Student: The target is a ferredoxin from Chromatiaceae: MISKVEVIDVACIGCGTCWVACPQAFKEHDIGDDLKALPTGGLGDQHIMRAAAEGCPTLAISLLDEAGLLLFPSEEARAALRASSDW
The starting design is an antibody Fv: VH: QVQLVESGGGVVQPGRSLRLSCAASGFTLSKKWMHWVRQAPGKGLEWVAIILMNGGNSYYADSVKGRFTISRDNSKNTLHLQMNSLRAEDTAIYYCARDVFNPRSGNSGWAMDVWGQGTTVTVSS VL: QSVLTQPPSVSEAPRQRVTISCSGSSSNKGRRRRNWYQQFPGKAPKLLIYYNNNRPSGVSDRFSGSKSGTSASLAISGLQSEDEAYYYCAARDGSPNSVVFGGGTKLTVL

Predicted starting complex, target first:
């Protein structure tokens, strides 16, 4: 069960996919010259939160369980991102 | 050489549809964010749509939302713009453009570094 | 939706310096990073400056950009007749995700 979401600030590009799809868990954070995502502190639908994290183009979203163990991203997900990009 | 070439423009009546294509060479289109930008005769640039890399999301200008669909065909390295319910105000030169997105170089996107030469769409009765 | 305001035209003599302004609204959307594009008549736009002050490879260092708050400027030094073109500023608009262009500035070299 996902019980916490985190956003890695330096990896986030502010594309808005997560906060449009799951506003219960993610919000737009406006830093003036750029946009980033932040956690709201709440949770949304489990499948929607996972889809948001999996759909993040830079894997900037971490999903954690109640014990604080990382549920996403996996090393397989990181490797797939590297293989499908030129960076 | 990195190149973008648009095609599929033409003259159509209001309410009709057109499908634009943009052929990419010198890079893998699916690994890039791609834009459509248009320019009405004698007017400035107007952003139309973006599609993010690797089957990522698409976003649209309010003026075209619900009528236009950006997509790509990775097997042909081609970007598309499906334009439905065309209106006179859609008359423009349409450019495809590649985004600068590259997190390794600190480029978080939303600027366009490679442009095609454009294809002309005229919507008139 | 954000608006970026540019003067419709600017002119200056050869070898001089010219600046082109790009003003955003007073909101946070008006503070977004500015990108600049050059467009010759009948040609596609070309990226000159991105993220306020970065030059892509192949762009002359005669072109420079700056931004303070909601106001940005493109500067062209050592002005040449070949610089005569339209110049557009642009910025990200974050709600919804989009790009806004300024109205463009026609540069005339006298």
């Amino acid at each position: 069960m996902i019980s916490k979401v985190e956003v890695i600030d330096v990896a986030c590009i502010g594309c808005g996919t997560c906060w449009v799809a799951c506003p219960q868990a993610f919000k737009e954070h406006d830093i003036g010259d750029d946009l980033k995502a932040l956690p709201t502190g709440g949770l949304g639908d489990q499948h929607i939160m996972r889809a948001a994290a999996e759909g993040c183009p830079t894997l900037a979203i971490s999903l954690l369980d109640e014990a604080g163990l990382l549920l996403f991203p996996s090393e397989e997900a990181r490797a797939a991102l590297r293989a499908s990009s030129d960076w | 050489q990195v190149q973008l070439v648009e095609s599929g423009g033409g003259v159509v009546q209001p309410g009709r549809s057109l499908r634009l294509s943009c052929a990419a060479s010198g890079f893998t289109l699916s690994k890039k964010w791609m834009h459509w930008v248009r320019q009405a005769p004698g007017k400035g640039l107007e952003w139309v749509a973006i599609i993010l890399m690797n089957g990522g999301n698409s976003y649209y200008a309010d003026s075209v939302k619900g009528r236009f669909t950006i997509s790509r065909d990775n097997s042909k390295n081609t970007l598309h713009l499906q334009m439905n319910s065309l209106r006179a105000e859609d008359t423009a030169i349409y450019y495809c453009a590649r985004d600068v997105f590259n997190p390794r170089s600190g480029n978080s996107g939303w600027a366009m570094d490679v442009w095609g030469q454009g294809t002309t769409v005229t919507v008139s009765s | 939706q954000s608006v970026l305001t540019q003067p419709p035209s600017v002119s200056e003599a050869p070898r001089q310096r010219v600046t082109i302004s790009c003003s955003g609204s007073s909101s946070n959307k008006g503070r977004r990073r500015r990108n600049w594009y050059q467009q010759f008549p009948g040609k596609a736009p070309k990226l000159l400056i991105y993220y306020n002050n970065n030059r892509p490879s192949g762009v002359s260092d005669r072109f420079s950009g700056s931004k303070s708050g909601t106001s940005a400027s493109l500067a062209i030094s050592g002005l040449q007749s070949e610089d005569e073109a339209y110049y557009y500023c642009a910025a990200r608009d974050g709600s919804p995700n989009s790009v806004v262009f300024g109205g463009g500035t026609k540069l005339t070299v006298l």
How does it sit?

Tutor: Every structure and binding effect here is a computational prediction, not a measurement. H: and L: mark the heavy and light chains, each numbered sequentially, and target residues have no prefix. The light chain sets arginines against acidic Asp30 and Asp34, while the heavy loops cover Ile13, Thr58 and Trp87.

Student: What does swapping H:Phe101 to His do?

Tutor: It is predicted to be deleterious. This CDR-H3 phenylalanine rests against Ile13, Thr58 and Trp87, whereas histidine yields no reliable pose. A smaller, more polar ring probably suits that largely nonpolar patch less well.

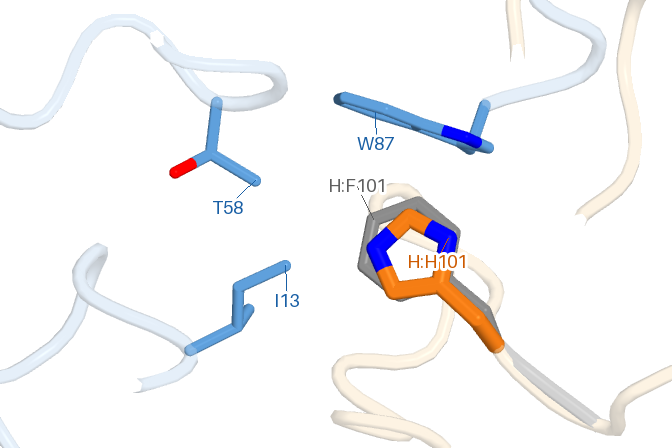
H:Phe101 to His, overlaid on the earlier pose near Ile13, Thr58 and Trp87, with the old side chain gray, the new orange and target residues blue. The close-ups each come from a single predicted structure, whose polar contacts are dashed; the discussion ignores those that don't recur across predictions.

Student: And L:Arg92 to Thr?

Tutor: Predicted binding is weaker. From CDR-L3, arginine hydrogen-bonds to the Ile13 and Gly14 backbone and forms a salt bridge with Asp34. The new pose is uncertain, but short, neutral threonine is unlikely to do both jobs.

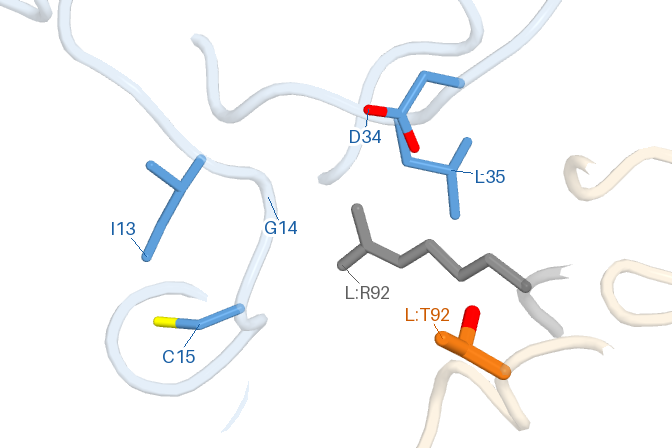
L:Arg92 to Thr near Ile13, Gly14 and Asp34.

Student: What about L:Arg32 to Glu?

Tutor: That is computed to be unfavorable, with no dependable placement. This CDR-L1 arginine pairs with Asp30 and bonds to the Gly32 backbone. Glutamate would presumably turn attraction into repulsion.

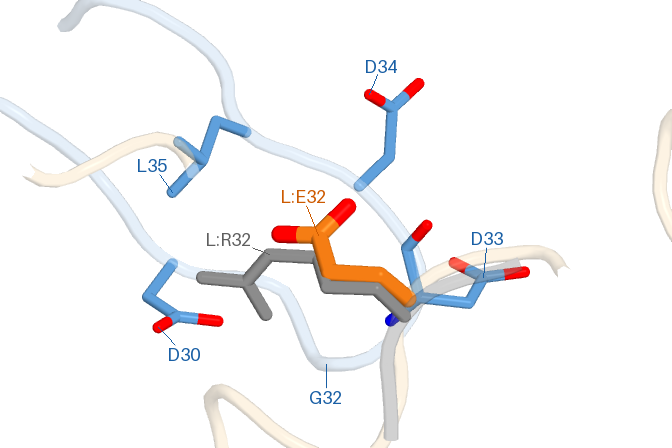
L:Arg32 to Glu, overlaid on the earlier pose near Asp30 and Gly32.

Student: How does L:Arg92 to Gln fare?

Tutor: It is predicted to be deleterious, and its pose is unresolved. Glutamine can donate hydrogen bonds, so arginine's charge or reach toward Asp34 may be what matters. The starting design remains the working design.

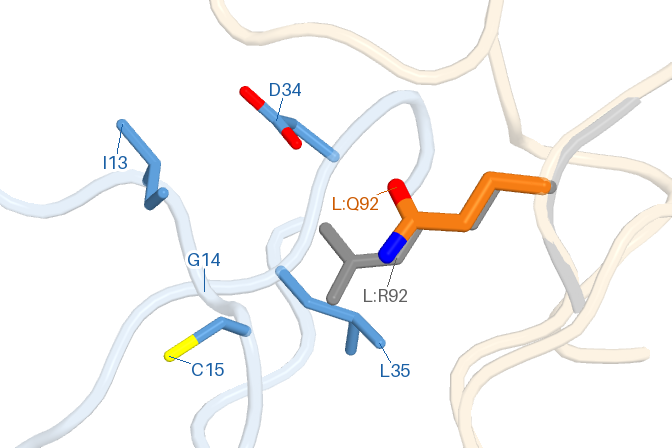
L:Arg92 to Gln, overlaid on the earlier pose near Gly14 and Asp34.

Student: Suppose a design combines H:Phe101 to Trp, H:Asn102 to Thr and H:Pro103 to Arg?

Tutor: Predicted binding is stronger, and this becomes the working design. All three old residues touch Trp87. In the shifted pose, H:Trp101 keeps only Thr58, H:Thr102 meets Asp86, and H:Arg103 lies against Leu81 and Trp87 while bonding to the Thr58 and Leu59 backbone. L:Tyr51 also gains Asp33 and Asp34, while H:Ser108 leaves Ile13. Arginine's long stem and hydrogen-bonding tip plausibly help, but the swaps share the credit.

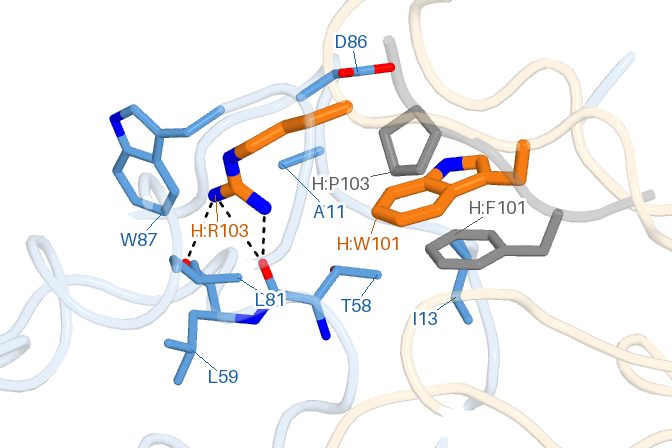
H:Pro103 to Arg and H:Phe101 to Trp near Thr58, Leu59 and Trp87.

Student: From there, what of H:Tyr59 to Ala, H:Gly106 to Trp and L:Arg32 to Asn?

Tutor: Together they are computed to be strongly unfavorable, leaving no trustworthy pose. The old heavy-chain residues only graze Cys15 and Val10, respectively, while L:Arg32 pairs with Asp30. Lost charge or added bulk could be responsible.

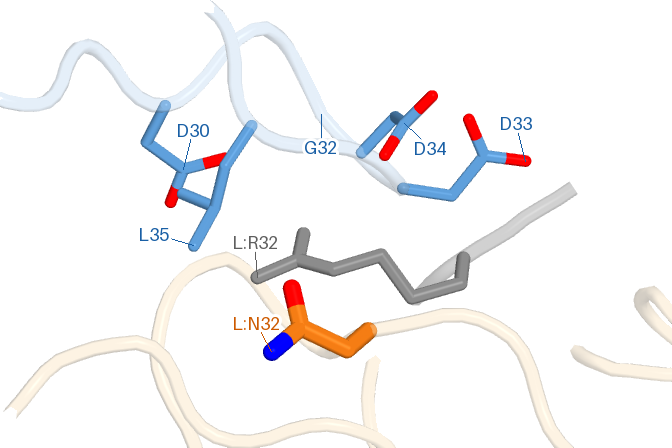
L:Arg32 to Asn near Asp30, Gly32 and Asp34.

Student: And H:Arg103 to Lys, H:Gly106 to Asn and L:Arg33 to Lys?

Tutor: Predicted binding weakens. The pose shifts, and H:Lys103 merely brushes Leu81 and Ser85, without arginine's backbone bonds. H:Asn106 finds no lasting partner, while L:Lys33 preserves the contacts with Asp33 and Asp34. This suggests, without isolating it, that H:103 needs more than positive charge.

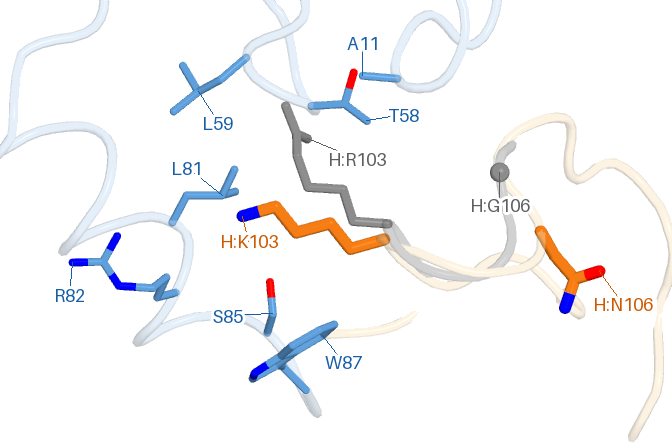
H:Arg103 to Lys and H:Gly106 to Asn near Thr58, Leu59 and Leu81.

Student: What happens with H:Gly109 to Ser?

Tutor: The swap is predicted to be deleterious. Neither residue steadily touches the target, yet light-chain packing against Gly32 and Asp33 diminishes. Direct contacts don't explain this; perhaps the loop needs glycine's flexibility.

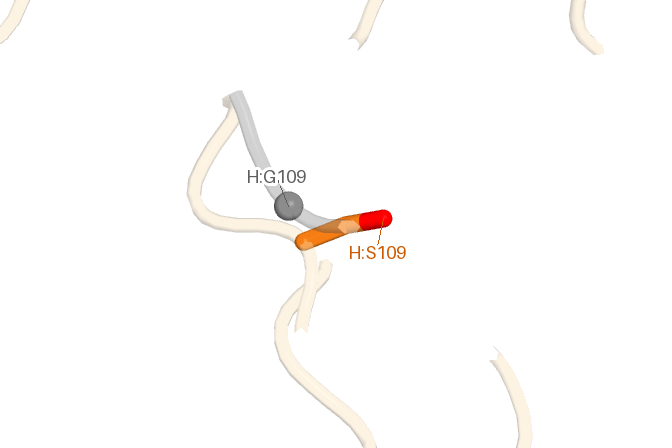
H:Gly109 to Ser, with no target residue close enough to draw.

Student: How about H:Asn107 to Asp, L:Arg32 to Asn and L:Arg33 to Tyr?

Tutor: Predicted binding is far weaker, and no clear pose emerges. The arginines that pair with Asp30 and Asp34 disappear, and an acid replaces a residue near Asp9 and Asp34. Poorer charge matching is a likely cause.

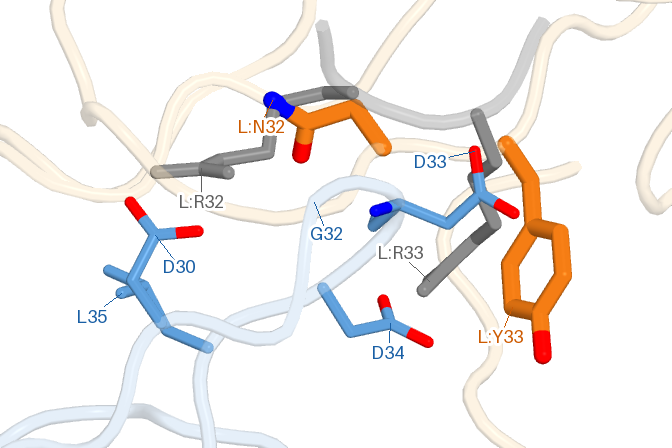
L:Arg32 to Asn and L:Arg33 to Tyr, overlaid on the earlier pose near Asp30 and Asp34.

Student: And H:Asn54 to Lys, H:Asn107 to Ser and L:Asn52 to Asp?

Tutor: This design is computed to be unfavorable. Both heavy-chain positions have faint contacts at most, before and after. L:Asp52 loses asparagine's hydrogen bond to Asp33 and may repel it, and H:Arg103 loses its bond to Thr58. No single swap can be blamed.

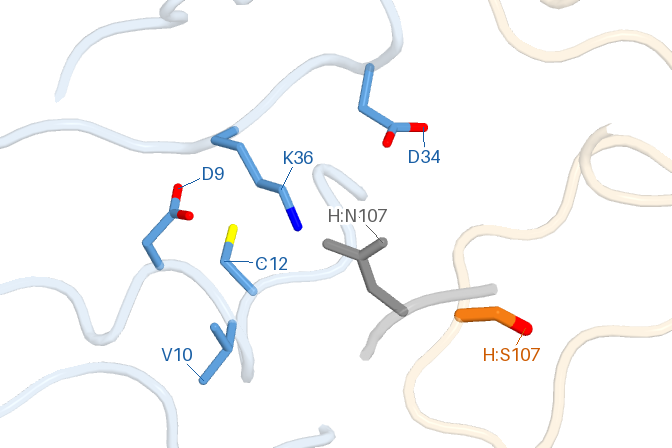
H:Asn107 to Ser near Asp9, Asp34 and Lys36.

Student: What if the only swap is H:Arg103 to Pro?

Tutor: It is predicted to be strongly deleterious, with an uncertain pose. Proline cannot donate the hydrogen bonds to Thr58 and Leu59. This reversal isolates arginine's importance, at least beside H:Trp101 and H:Thr102.

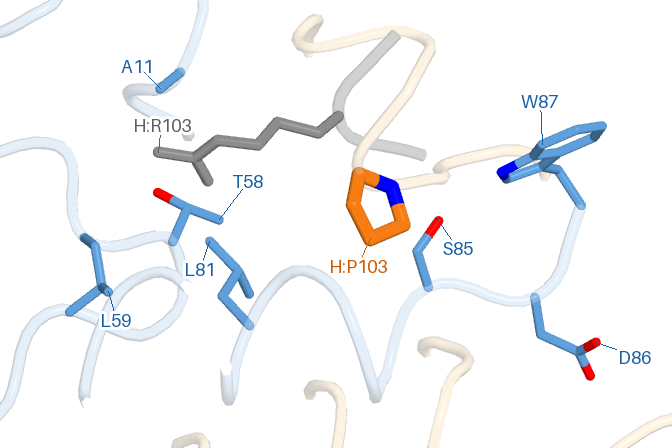
H:Arg103 to Pro near Thr58, Leu59 and Trp87.

Student: What about H:Arg103 to Tyr, H:Asn107 to Glu and L:Asn97 to Glu?

Tutor: Predicted binding is much weaker, and the antibody cannot be placed reliably. The design removes arginine's backbone grip, replaces the asparagine bonded to the Cys15 backbone, and brings two acids toward an acidic target. Any of these could contribute.

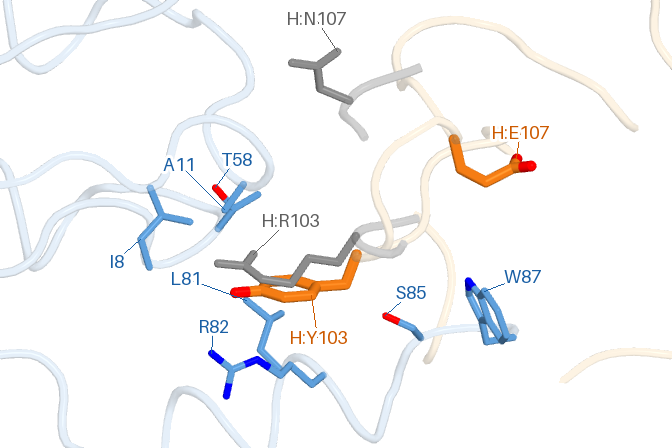
H:Arg103 to Tyr and H:Asn107 to Glu near Ile8, Thr58 and Trp87.

Student: And H:Asn107 to Ser alone?

Tutor: Here it is computed to be strongly unfavorable. Asparagine skims Asp9, Val10, Cys12, Asp34 and Lys36, while serine holds nothing steadily. The pose shifts: H:Trp33 gains Cys15 and Pro57, and contacts with Ser84 and Asp86 drop away. That rearrangement may matter more than the faint contacts lost.

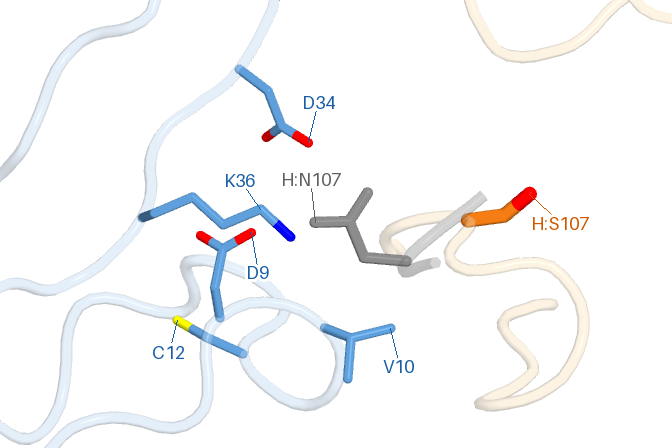
H:Asn107 to Ser near Val10, Cys12 and Lys36.

Student: What does H:Asn57 to Pro do?

Tutor: It is predicted to be roughly neutral, so the working design stays. This CDR-H2 asparagine only grazes Gly55 and Pro57, and proline has no persistent contact. There seems little to lose, although H:Thr102 leaves Asp86.

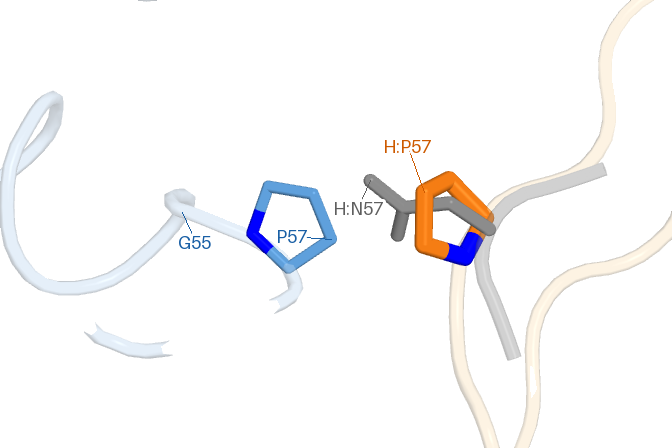
H:Asn57 to Pro near the target's Gly55 and Pro57.

Student: And H:Trp33 to Val?

Tutor: That is predicted to be beneficial and joins the working design. In CDR-H1, tryptophan presses against Ile13, which valine hardly reaches. H:Met53 gains Pro57, H:Trp101 gains Ala11, and H:Lys31 trades Ser84 for Asp86. Some other packing is lost, but the smaller residue may let its neighbors settle better.

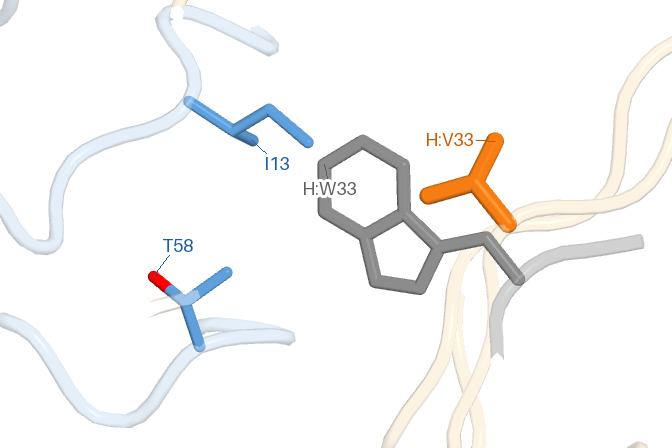
H:Trp33 to Val near Ile13 and Thr58.

Student: What does H:Asn107 to Ser do in this design?

Tutor: Now it is computed to be favorable, and it is kept. A glancing contact with Lys36 gives way to one with Asp34. Elsewhere, H:Ser108 gains a bond to the Ile13 backbone, and L:Arg92 regains its Asp34 salt bridge. The benefit looks indirect and appears to depend on H:Val33, the only difference from the earlier lone swap.

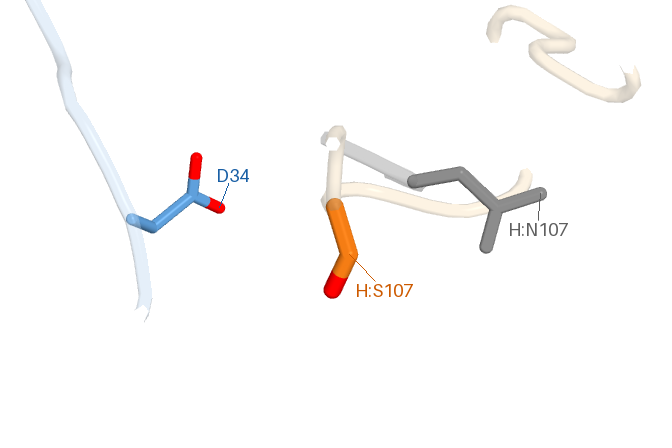
H:Asn107 to Ser near Asp34.

Student: How about L:Asn28 to Lys?

Tutor: Predicted binding is about the same, so the swap is not kept. Asparagine hydrogen-bonds to Asp30, while lysine rests against that residue and bonds to its backbone. L:Arg32 loses a backbone bond with Gly32. The added charge brings no salt bridge, and the exchanges seem to cancel.

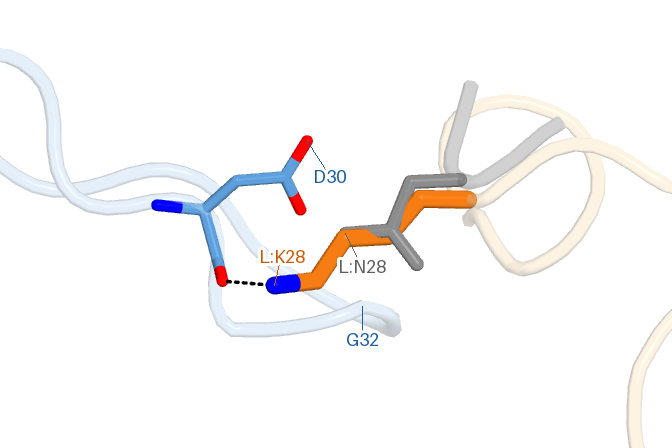
L:Asn28 to Lys near Asp30 and Gly32.

Student: Which design comes out best overall?

Tutor: The one carrying H:Val33, H:Trp101, H:Thr102, H:Arg103 and H:Ser107, with a confidently modelled interface and far stronger predicted binding than the start: VH: QVQLVESGGGVVQPGRSLRLSCAASGFTLSKKVMHWVRQAPGKGLEWVAIILMNGGNSYYADSVKGRFTISRDNSKNTLHLQMNSLRAEDTAIYYCARDVWTRRSGSSGWAMDVWGQGTTVTVSS VL: QSVLTQPPSVSEAPRQRVTISCSGSSSNKGRRRRNWYQQFPGKAPKLLIYYNNNRPSGVSDRFSGSKSGTSASLAISGLQSEDEAYYYCAARDGSPNSVVFGGGTKLTVL

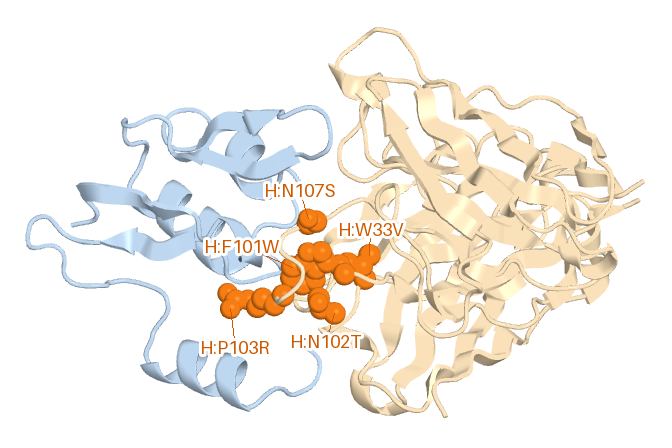
The final complex, with the target pale blue, the binder pale orange and side chains that differ from the start as orange spheres.

Student: So what does this target want from a binder?

Tutor: The predictions favor positive side chains facing Asp30 and Asp34, supplied by L:Arg32, L:Arg33 and L:Arg92. They favor hydrogen-bond donors toward the target's backbone too, especially H:Arg103 at Thr58 and Leu59, and a large, mostly nonpolar aromatic at H:101 against Ile13 and Thr58. Smaller residues suit H:33 and H:107, though H:Ser107 is favored only alongside H:Val33. They disfavor stripping those arginines, replacing H:Gly109 with serine and, mostly on the evidence of combined swaps, adding acids near the target's aspartates.